# Tuning a nanobody against a Burkholderiaceae tail fiber assembly protein

The starting design is a 119-residue nanobody that sits against a tail fiber assembly protein from Burkholderiaceae, using CDR2, CDR3 and part of its framework. None of this rests on affinity measurements: the structures and binding outcomes are all predictions.

Target: MKTMTVYQTDHDGCYLYPVVANELALQPDSFNIPYGAVETEPPAAASGMVAQWSNGAWATVLDNRSTALYVASTGAQYPIGGSVEVGGASVSYNGLGPIPSWLTTTAPAAPAGQ

Starting nanobody: EVQLVESGGGLVQPGGSLRLSCAASGRTSSLIIMGWFRQAPGQEREFVALIFIVSGRTDYSDSAKGRFTISRDNAKNTVYLQMNSLKPEDTGVYFCAAGRRSSFDDAYWGQGTQVTVSS

In silico complex, binder last:
Amino acid sequence: MKTMTVYQTDHDGCYLYPVVANELALQPDSFNIPYGAVETEPPAAASGMVAQWSNGAWATVLDNRSTALYVASTGAQYPIGGSVEVGGASVSYNGLGPIPSWLTTTAPAAPAGQ
Amino acid sequence: EVQLVESGGGLVQPGGSLRLSCAASGRTSSLIIMGWFRQAPGQEREFVALIFIVSGRTDYSDSAKGRFTISRDNAKNTVYLQMNSLKPEDTGVYFCAAGRRSSFDDAYWGQGTQVTVSS
Repeated sequence: MKTMTVYQTDHDGCYLYPVVANELALQPDSFNIPYGAVETEPPAAASGMVAQWSNGAWATVLDNRSTALYVASTGAQYPIGGSVEVGGASVSYNGLGPIPSWLTTTAPAAPAGQ
Repeated sequence: EVQLVESGGGLVQPGGSLRLSCAASGRTSSLIIMGWFRQAPGQEREFVALIFIVSGRTDYSDSAKGRFTISRDNAKNTVYLQMNSLKPEDTGVYFCAAGRRSSFDDAYWGQGTQVTVSS
């Protein structure tokens, strides 16, 4: 039985896991490829990085999706992907690439100056 | 070593709901990501939902979005999958996975829990 390895991505194109796709029983040389899987092997990503598929290619990008973040102006905990108003514009950060200046990794001091 | 134990599977009618649980034990402090996968007979295992442990960021497959919700209880090292509006095509074995990286390479896997949706 013929197989091929494909590489599953999430909605942002970030690598998730490899999948062994089996040849379809009634269609030789056709494979059961899941949606969002790509045939190109991702590059190795160093600690703090993730492989991202975009525009037909892999790149490694900074990965802050597991980083605790806070809104710089308010100190409120920032749920990654959320919307925030900065200078009258709505902005968001998906956790990929450099942390924007309106976010900080510094938690507000407890007990917060109420 | 991390051990994952799924529970909450069962038989349910179309339109019904189930809540799956995945309890993690062992060296759980190294975990970055947890998620749910499913496998129907004759199909490859497919991604359903994930959650990043520290930030709480989630992601879903197209088939799960809007119907399923992944959540986590930090105090119990437990991840949940709330499944609503279940359909026969949701039938399969649901596996919990936990990764030490932001992917599921070298992930720990549970043994799976059966979900059957039929009238």

Numbering is sequential along each chain, with no antibody scheme. The nanobody's Phe37, Phe47, Leu50 and residues 103–105 cover a largely hydrophobic stretch of the target, Tyr15–Leu16–Tyr17. CDR2 also meets a more polar loop surface around target Asp12, Arg65, Ser66 and Ile80. Each variant is built on, and compared with, the baseline, meaning the best design so far.

## 1. R101K

R101K in CDR3 is predicted to be harmless but no help, so the baseline stays. Neither arginine nor lysine makes a lasting target contact here, and the positive charge is preserved, which probably explains the tie.

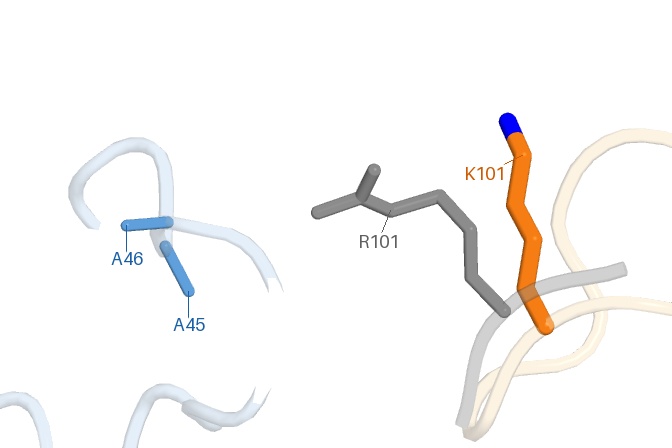
R101K beside target Ala45 and Ala46, with the old side chain gray, the new one orange and target residues blue. These views use one predicted model apiece and draw its polar contacts as dashes; the text goes by what most predictions agree on, which may be fewer bonds.

## 2. R57W and S103G

With R57W and S103G, the modelled interaction gets much weaker. In CDR2, Arg57 forms a salt bridge with target Asp12 and lies against target Arg65 and Ile80; in CDR3, Ser103 touches target Tyr15 and Leu16. Tryptophan cannot supply the charge, and glycine may loosen its loop. The variant has no reliable placement, and either mutation could be responsible.

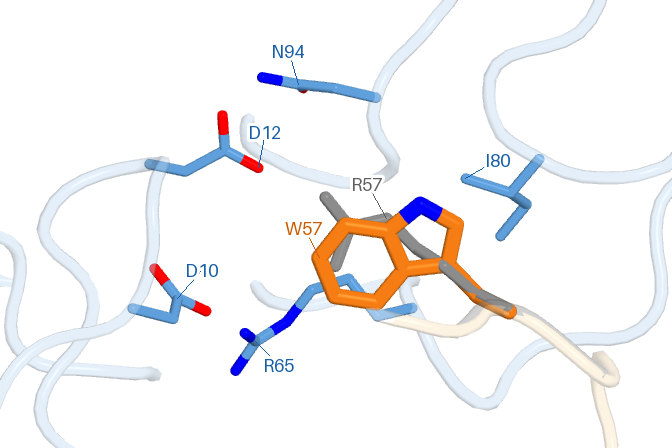
R57W overlaid on the earlier pose, near target Asp12, Arg65 and Ile80.

## 3. F52A

F52A is predicted to diminish binding sharply. Phe52 in CDR2 rests against target Arg65 and Ser66. Alanine removes the whole ring, and the complex is no longer modelled with confidence, suggesting that this broad contact helps seat CDR2.

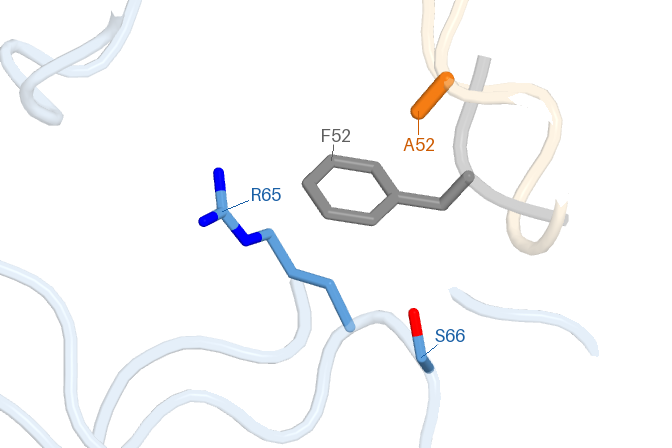
F52A with target Arg65 and Ser66.

## 4. S103D and F104L

The variant carrying S103D and F104L is predicted to bind more weakly. Both original CDR3 residues touch target Leu16, and Phe104 also hydrogen bonds to it, backbone to backbone. The new arrangement is uncertain. A charge beside this hydrophobic patch may be costly, or leucine may cover it less well than a ring.

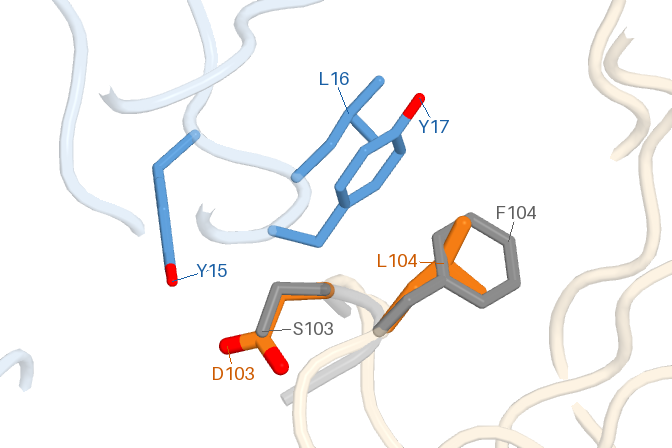
S103D and F104L beside target Tyr15, Leu16 and Tyr17.

## 5. F52R

F52R is predicted to be harmful. It replaces the ring lying against target Arg65 with another positive charge, and no dependable binding geometry emerges. Lost aromatic contact and repulsion are both plausible causes.

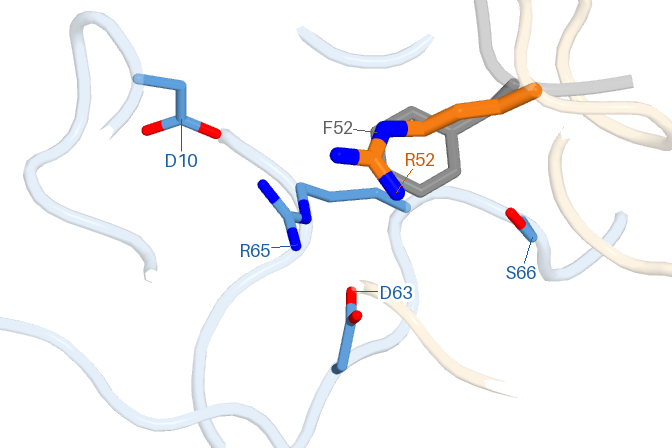
F52R among target Asp10, Asp63, Arg65 and Ser66.

## 6. F52I and D105K

Combining F52I and D105K makes the modelled interaction far weaker. Isoleucine lacks the flat face that Phe52 offers target Arg65, while lysine reverses the charge of CDR3's Asp105, a hydrogen bond partner of target Tyr15. The new contacts are unclear, and the two effects cannot be separated.

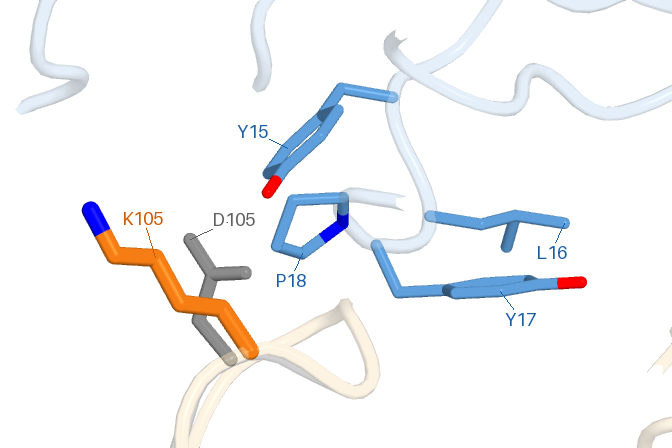
D105K superimposed on the earlier pose, beside target Tyr15 through Pro18.

## 7. R57Y

R57Y is predicted to bind much more weakly. The variant cannot be placed reliably. Tyrosine offers bulk and a hydroxyl but no salt bridge to target Asp12, so an aromatic ring appears to be a poor substitute even without a second mutation.

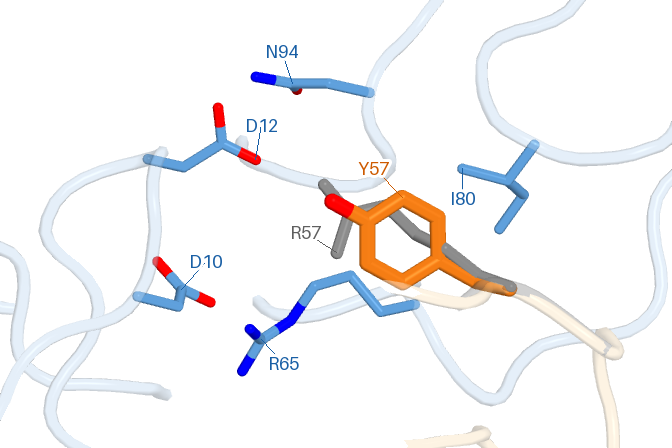
R57Y on the earlier pose, with target Asp12, Arg65, Ile80 and Asn94.

## 8. R57E and R101L

Together, R57E and R101L are predicted to be very harmful. The docking becomes uncertain, but in the old geometry Glu57 would face target Asp12, turning attraction into repulsion. Since the nanobody's Arg101 has no persistent contact in the baseline, the charge reversal is the likelier cause, though it is not tested alone.

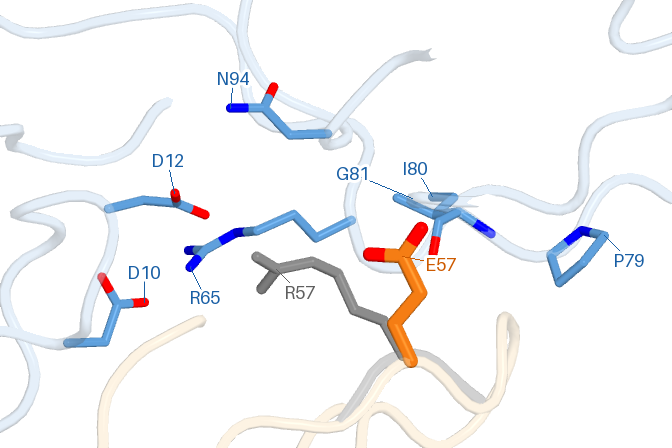
R57E overlaid on the earlier pose, near target Asp10, Asp12, Arg65 and Ile80.

## 9. F52L and S55I

F52L with S55I is predicted to diminish binding greatly. In CDR2, Ser55 hydrogen bonds to the backbone of target Arg65 and touches target Ser66 and Ile80. Isoleucine trades its hydroxyl for bulk, while leucine removes the ring at position 52. Either could unseat the loop, and no trustworthy pose shows which.

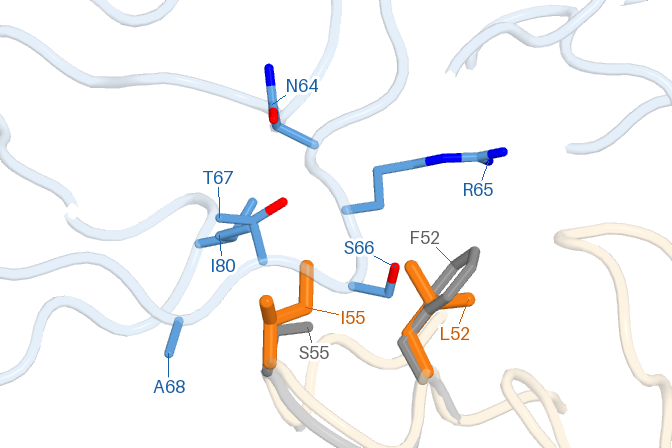
S55I and F52L on the earlier pose, beside target Arg65, Ser66 and Ile80.

## 10. S55G and S103R

The modelled interaction is about unchanged with S55G and S103R, and the starting design remains the baseline. Gly55 gives up serine's contacts but forms a backbone hydrogen bond with target Ile80, which may compensate. Arg103 touches target Tyr15 and Leu16 as serine does, suggesting room for a larger side chain.

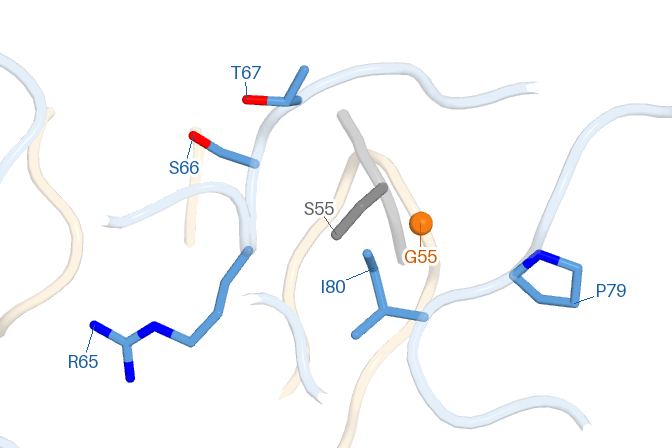
S55G near target Arg65, Ser66 and Ile80.

## 11. S103Y

S103Y is predicted to boost binding, and it becomes the baseline. Tyr103 has the same partners as serine, target Tyr15 and Leu16. The likely benefit is that an aromatic ring covers more of their nonpolar surface.

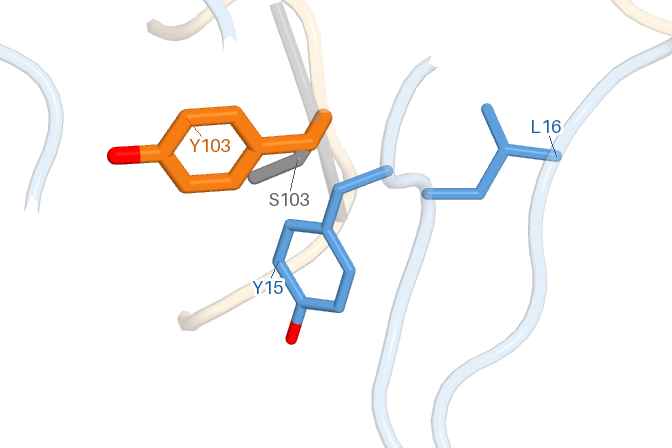
S103Y against target Tyr15 and Leu16.

## 12. L50N and D105G

Adding L50N and D105G gives a variant predicted to bind more tightly, so both join S103Y in the baseline. In CDR2, Leu50 touches target Leu16, whereas Asn50 has no consistent partner. Gly105 loses aspartate's hydrogen bond to target Tyr15 and only grazes target Tyr15, Leu16 and Pro18.

Elsewhere, the nanobody's Ser55 leaves target Ile80 and leans on target Ser66. Its Asp59 loses a hydrogen bond to the backbone of target His11 but escapes the like charge of target Asp10. Reduced repulsion may help, but these changes, mostly losses, do not really explain the gain, and neither mutation can be credited alone.

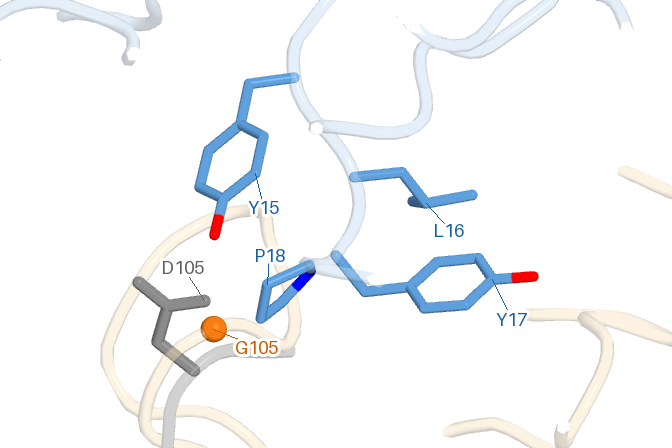
D105G beside target Tyr15, Leu16, Tyr17 and Pro18.

## 13. V54G

With V54G the modelled interaction gets stronger, and this mutation is carried forward too. Val54 in CDR2 only brushes target Ser66 and Ala68 in the baseline. Gly54 hydrogen bonds to that serine through its backbone, and the nanobody's Ser55 gains a backbone-to-backbone bond with it as well. Its Arg57 also no longer sits close to the charge of target Arg65. Glycine's small size and flexibility probably let the loop settle closer.

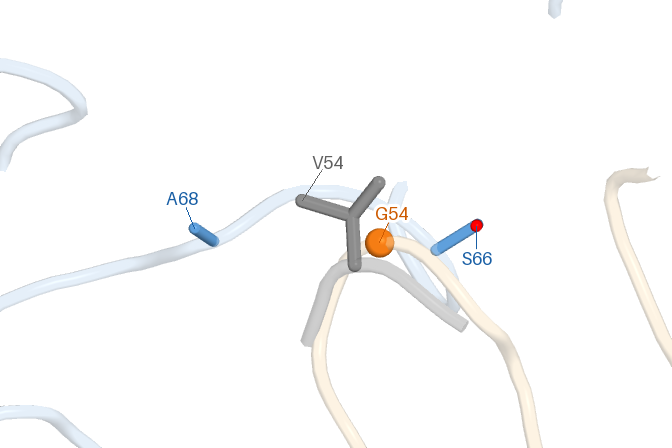
V54G with target Ser66 and Ala68.

## 14. G54E and S102R

G54E plus S102R is predicted to bind far more weakly. Glutamate puts a side chain back where Gly54 approaches target Ser66. In CDR3, Ser102 hydrogen bonds to target Asp63 and Arg65, and arginine could crowd that spot or repel the latter. Both explanations are tentative because the variant has no well-defined pose.

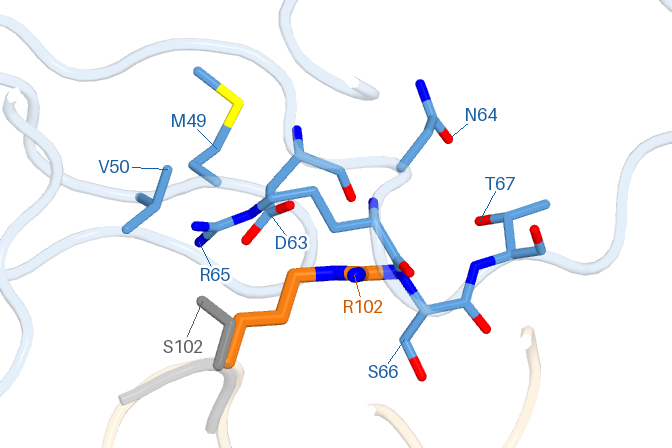
S102R superimposed on the earlier pose, near target Met49, Asp63 and Arg65.

## 15. R57M

R57M is predicted to diminish binding severely. In this baseline, Arg57 pairs with target Asp12, lies along target Arg65 and Ile80, and hydrogen bonds to the backbone of target Asn94. Methionine holds none of these contacts. The nanobody shifts, losing the backbone bonds from Gly54 and Ser55 to target Ser66 and a hydrogen bond from framework Asp62 to target His11. A long, flexible side chain without the charged tip is apparently not enough.

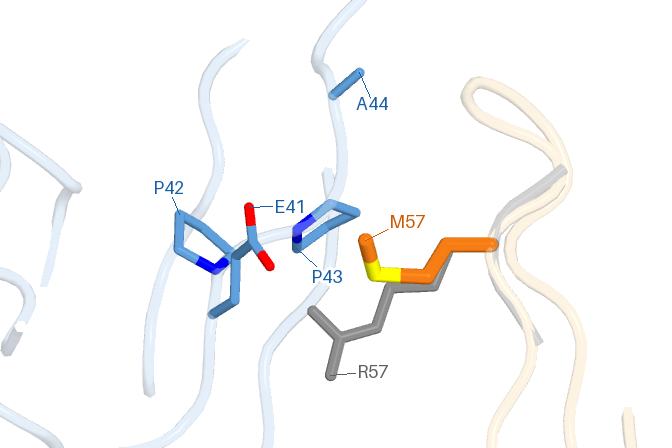
R57M with the old binder laid onto the new pose, near target Glu41, Pro42, Pro43 and Ala44.

## 16. F52Y and G105P

F52Y and G105P together make the modelled interaction much weaker. Tyr52 keeps the contacts with target Arg65 and Ser66 and adds a hydrogen bond to the former, while Pro105 meets target Tyr15 and Pro18 more fully than glycine does. However, the nanobody's Gly54 loses its bond to target Ser66, and its Arg57 again approaches the charge of target Arg65. The added hydroxyl or the rigid proline may disturb the wider fit, though the contacts hardly explain so large a drop.

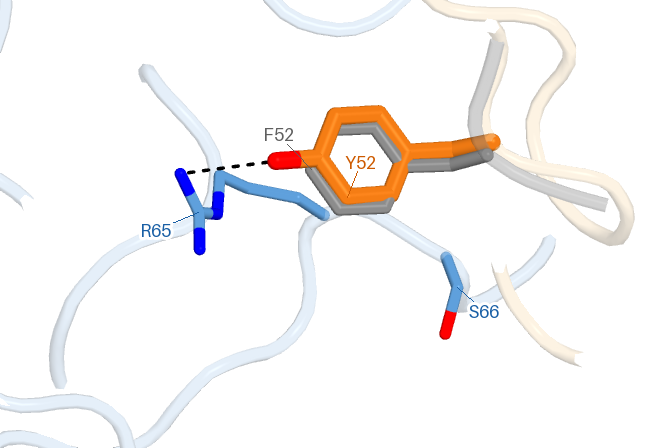
F52Y beside target Arg65 and Ser66.

## 17. R57L

R57L is predicted to be strongly harmful. Leucine can reproduce neither the salt bridge to target Asp12 nor the hydrogen bond to target Asn94, and the binding mode becomes uncertain. As with methionine, hydrophobic bulk seems unable to replace those polar contacts.

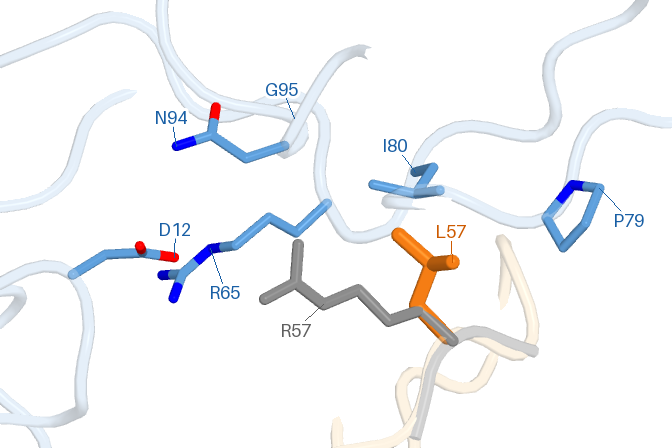
R57L overlaid on the earlier pose, among target Asp12, Arg65, Ile80 and Asn94.

## The final design and what the target wants

The best design is variant 13, carrying L50N, V54G, S103Y and D105G. It is predicted to bind far more tightly than the starting nanobody, and its interface is modelled with confidence.

Final nanobody: EVQLVESGGGLVQPGGSLRLSCAASGRTSSLIIMGWFRQAPGQEREFVANIFIGSGRTDYSDSAKGRFTISRDNAKNTVYLQMNSLKPEDTGVYFCAAGRRSYFGDAYWGQGTQVTVSS

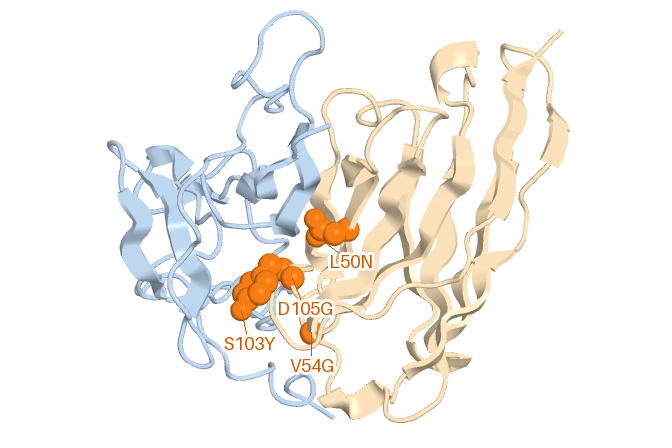
The final complex, with the target pale blue, the nanobody pale orange and side chains that differ from the start as orange spheres.

On the target's polar loops, the predictions favor Arg57 to pair with target Asp12 and Phe52 to lie against target Arg65 and Ser66. They also favor glycine at position 54, with backbone hydrogen bonds from Gly54 and Ser55 to target Ser66. The nanobody's Ser102 bonds to target Asp63 and Arg65, its Asp62 to target His11, and its Arg101 now reaches the backbone of target Ala45 and Ala46.

Over target Tyr15–Tyr17, the predictions favor aromatic cover from Phe37, Phe47, Tyr103 and Phe104, although only Tyr103 is tested in isolation. Asn50 and Gly105 are favored as a pair, despite making little contact.

The clearest things to avoid are replacing Arg57 with an aromatic or aliphatic residue and removing the ring of Phe52. Acidic residues at 54, 57 or 103, isoleucine at 55, arginine at 102, leucine at 104, tyrosine at 52, and lysine or proline at 105 also accompany weaker predicted binding, but each appears only alongside another mutation.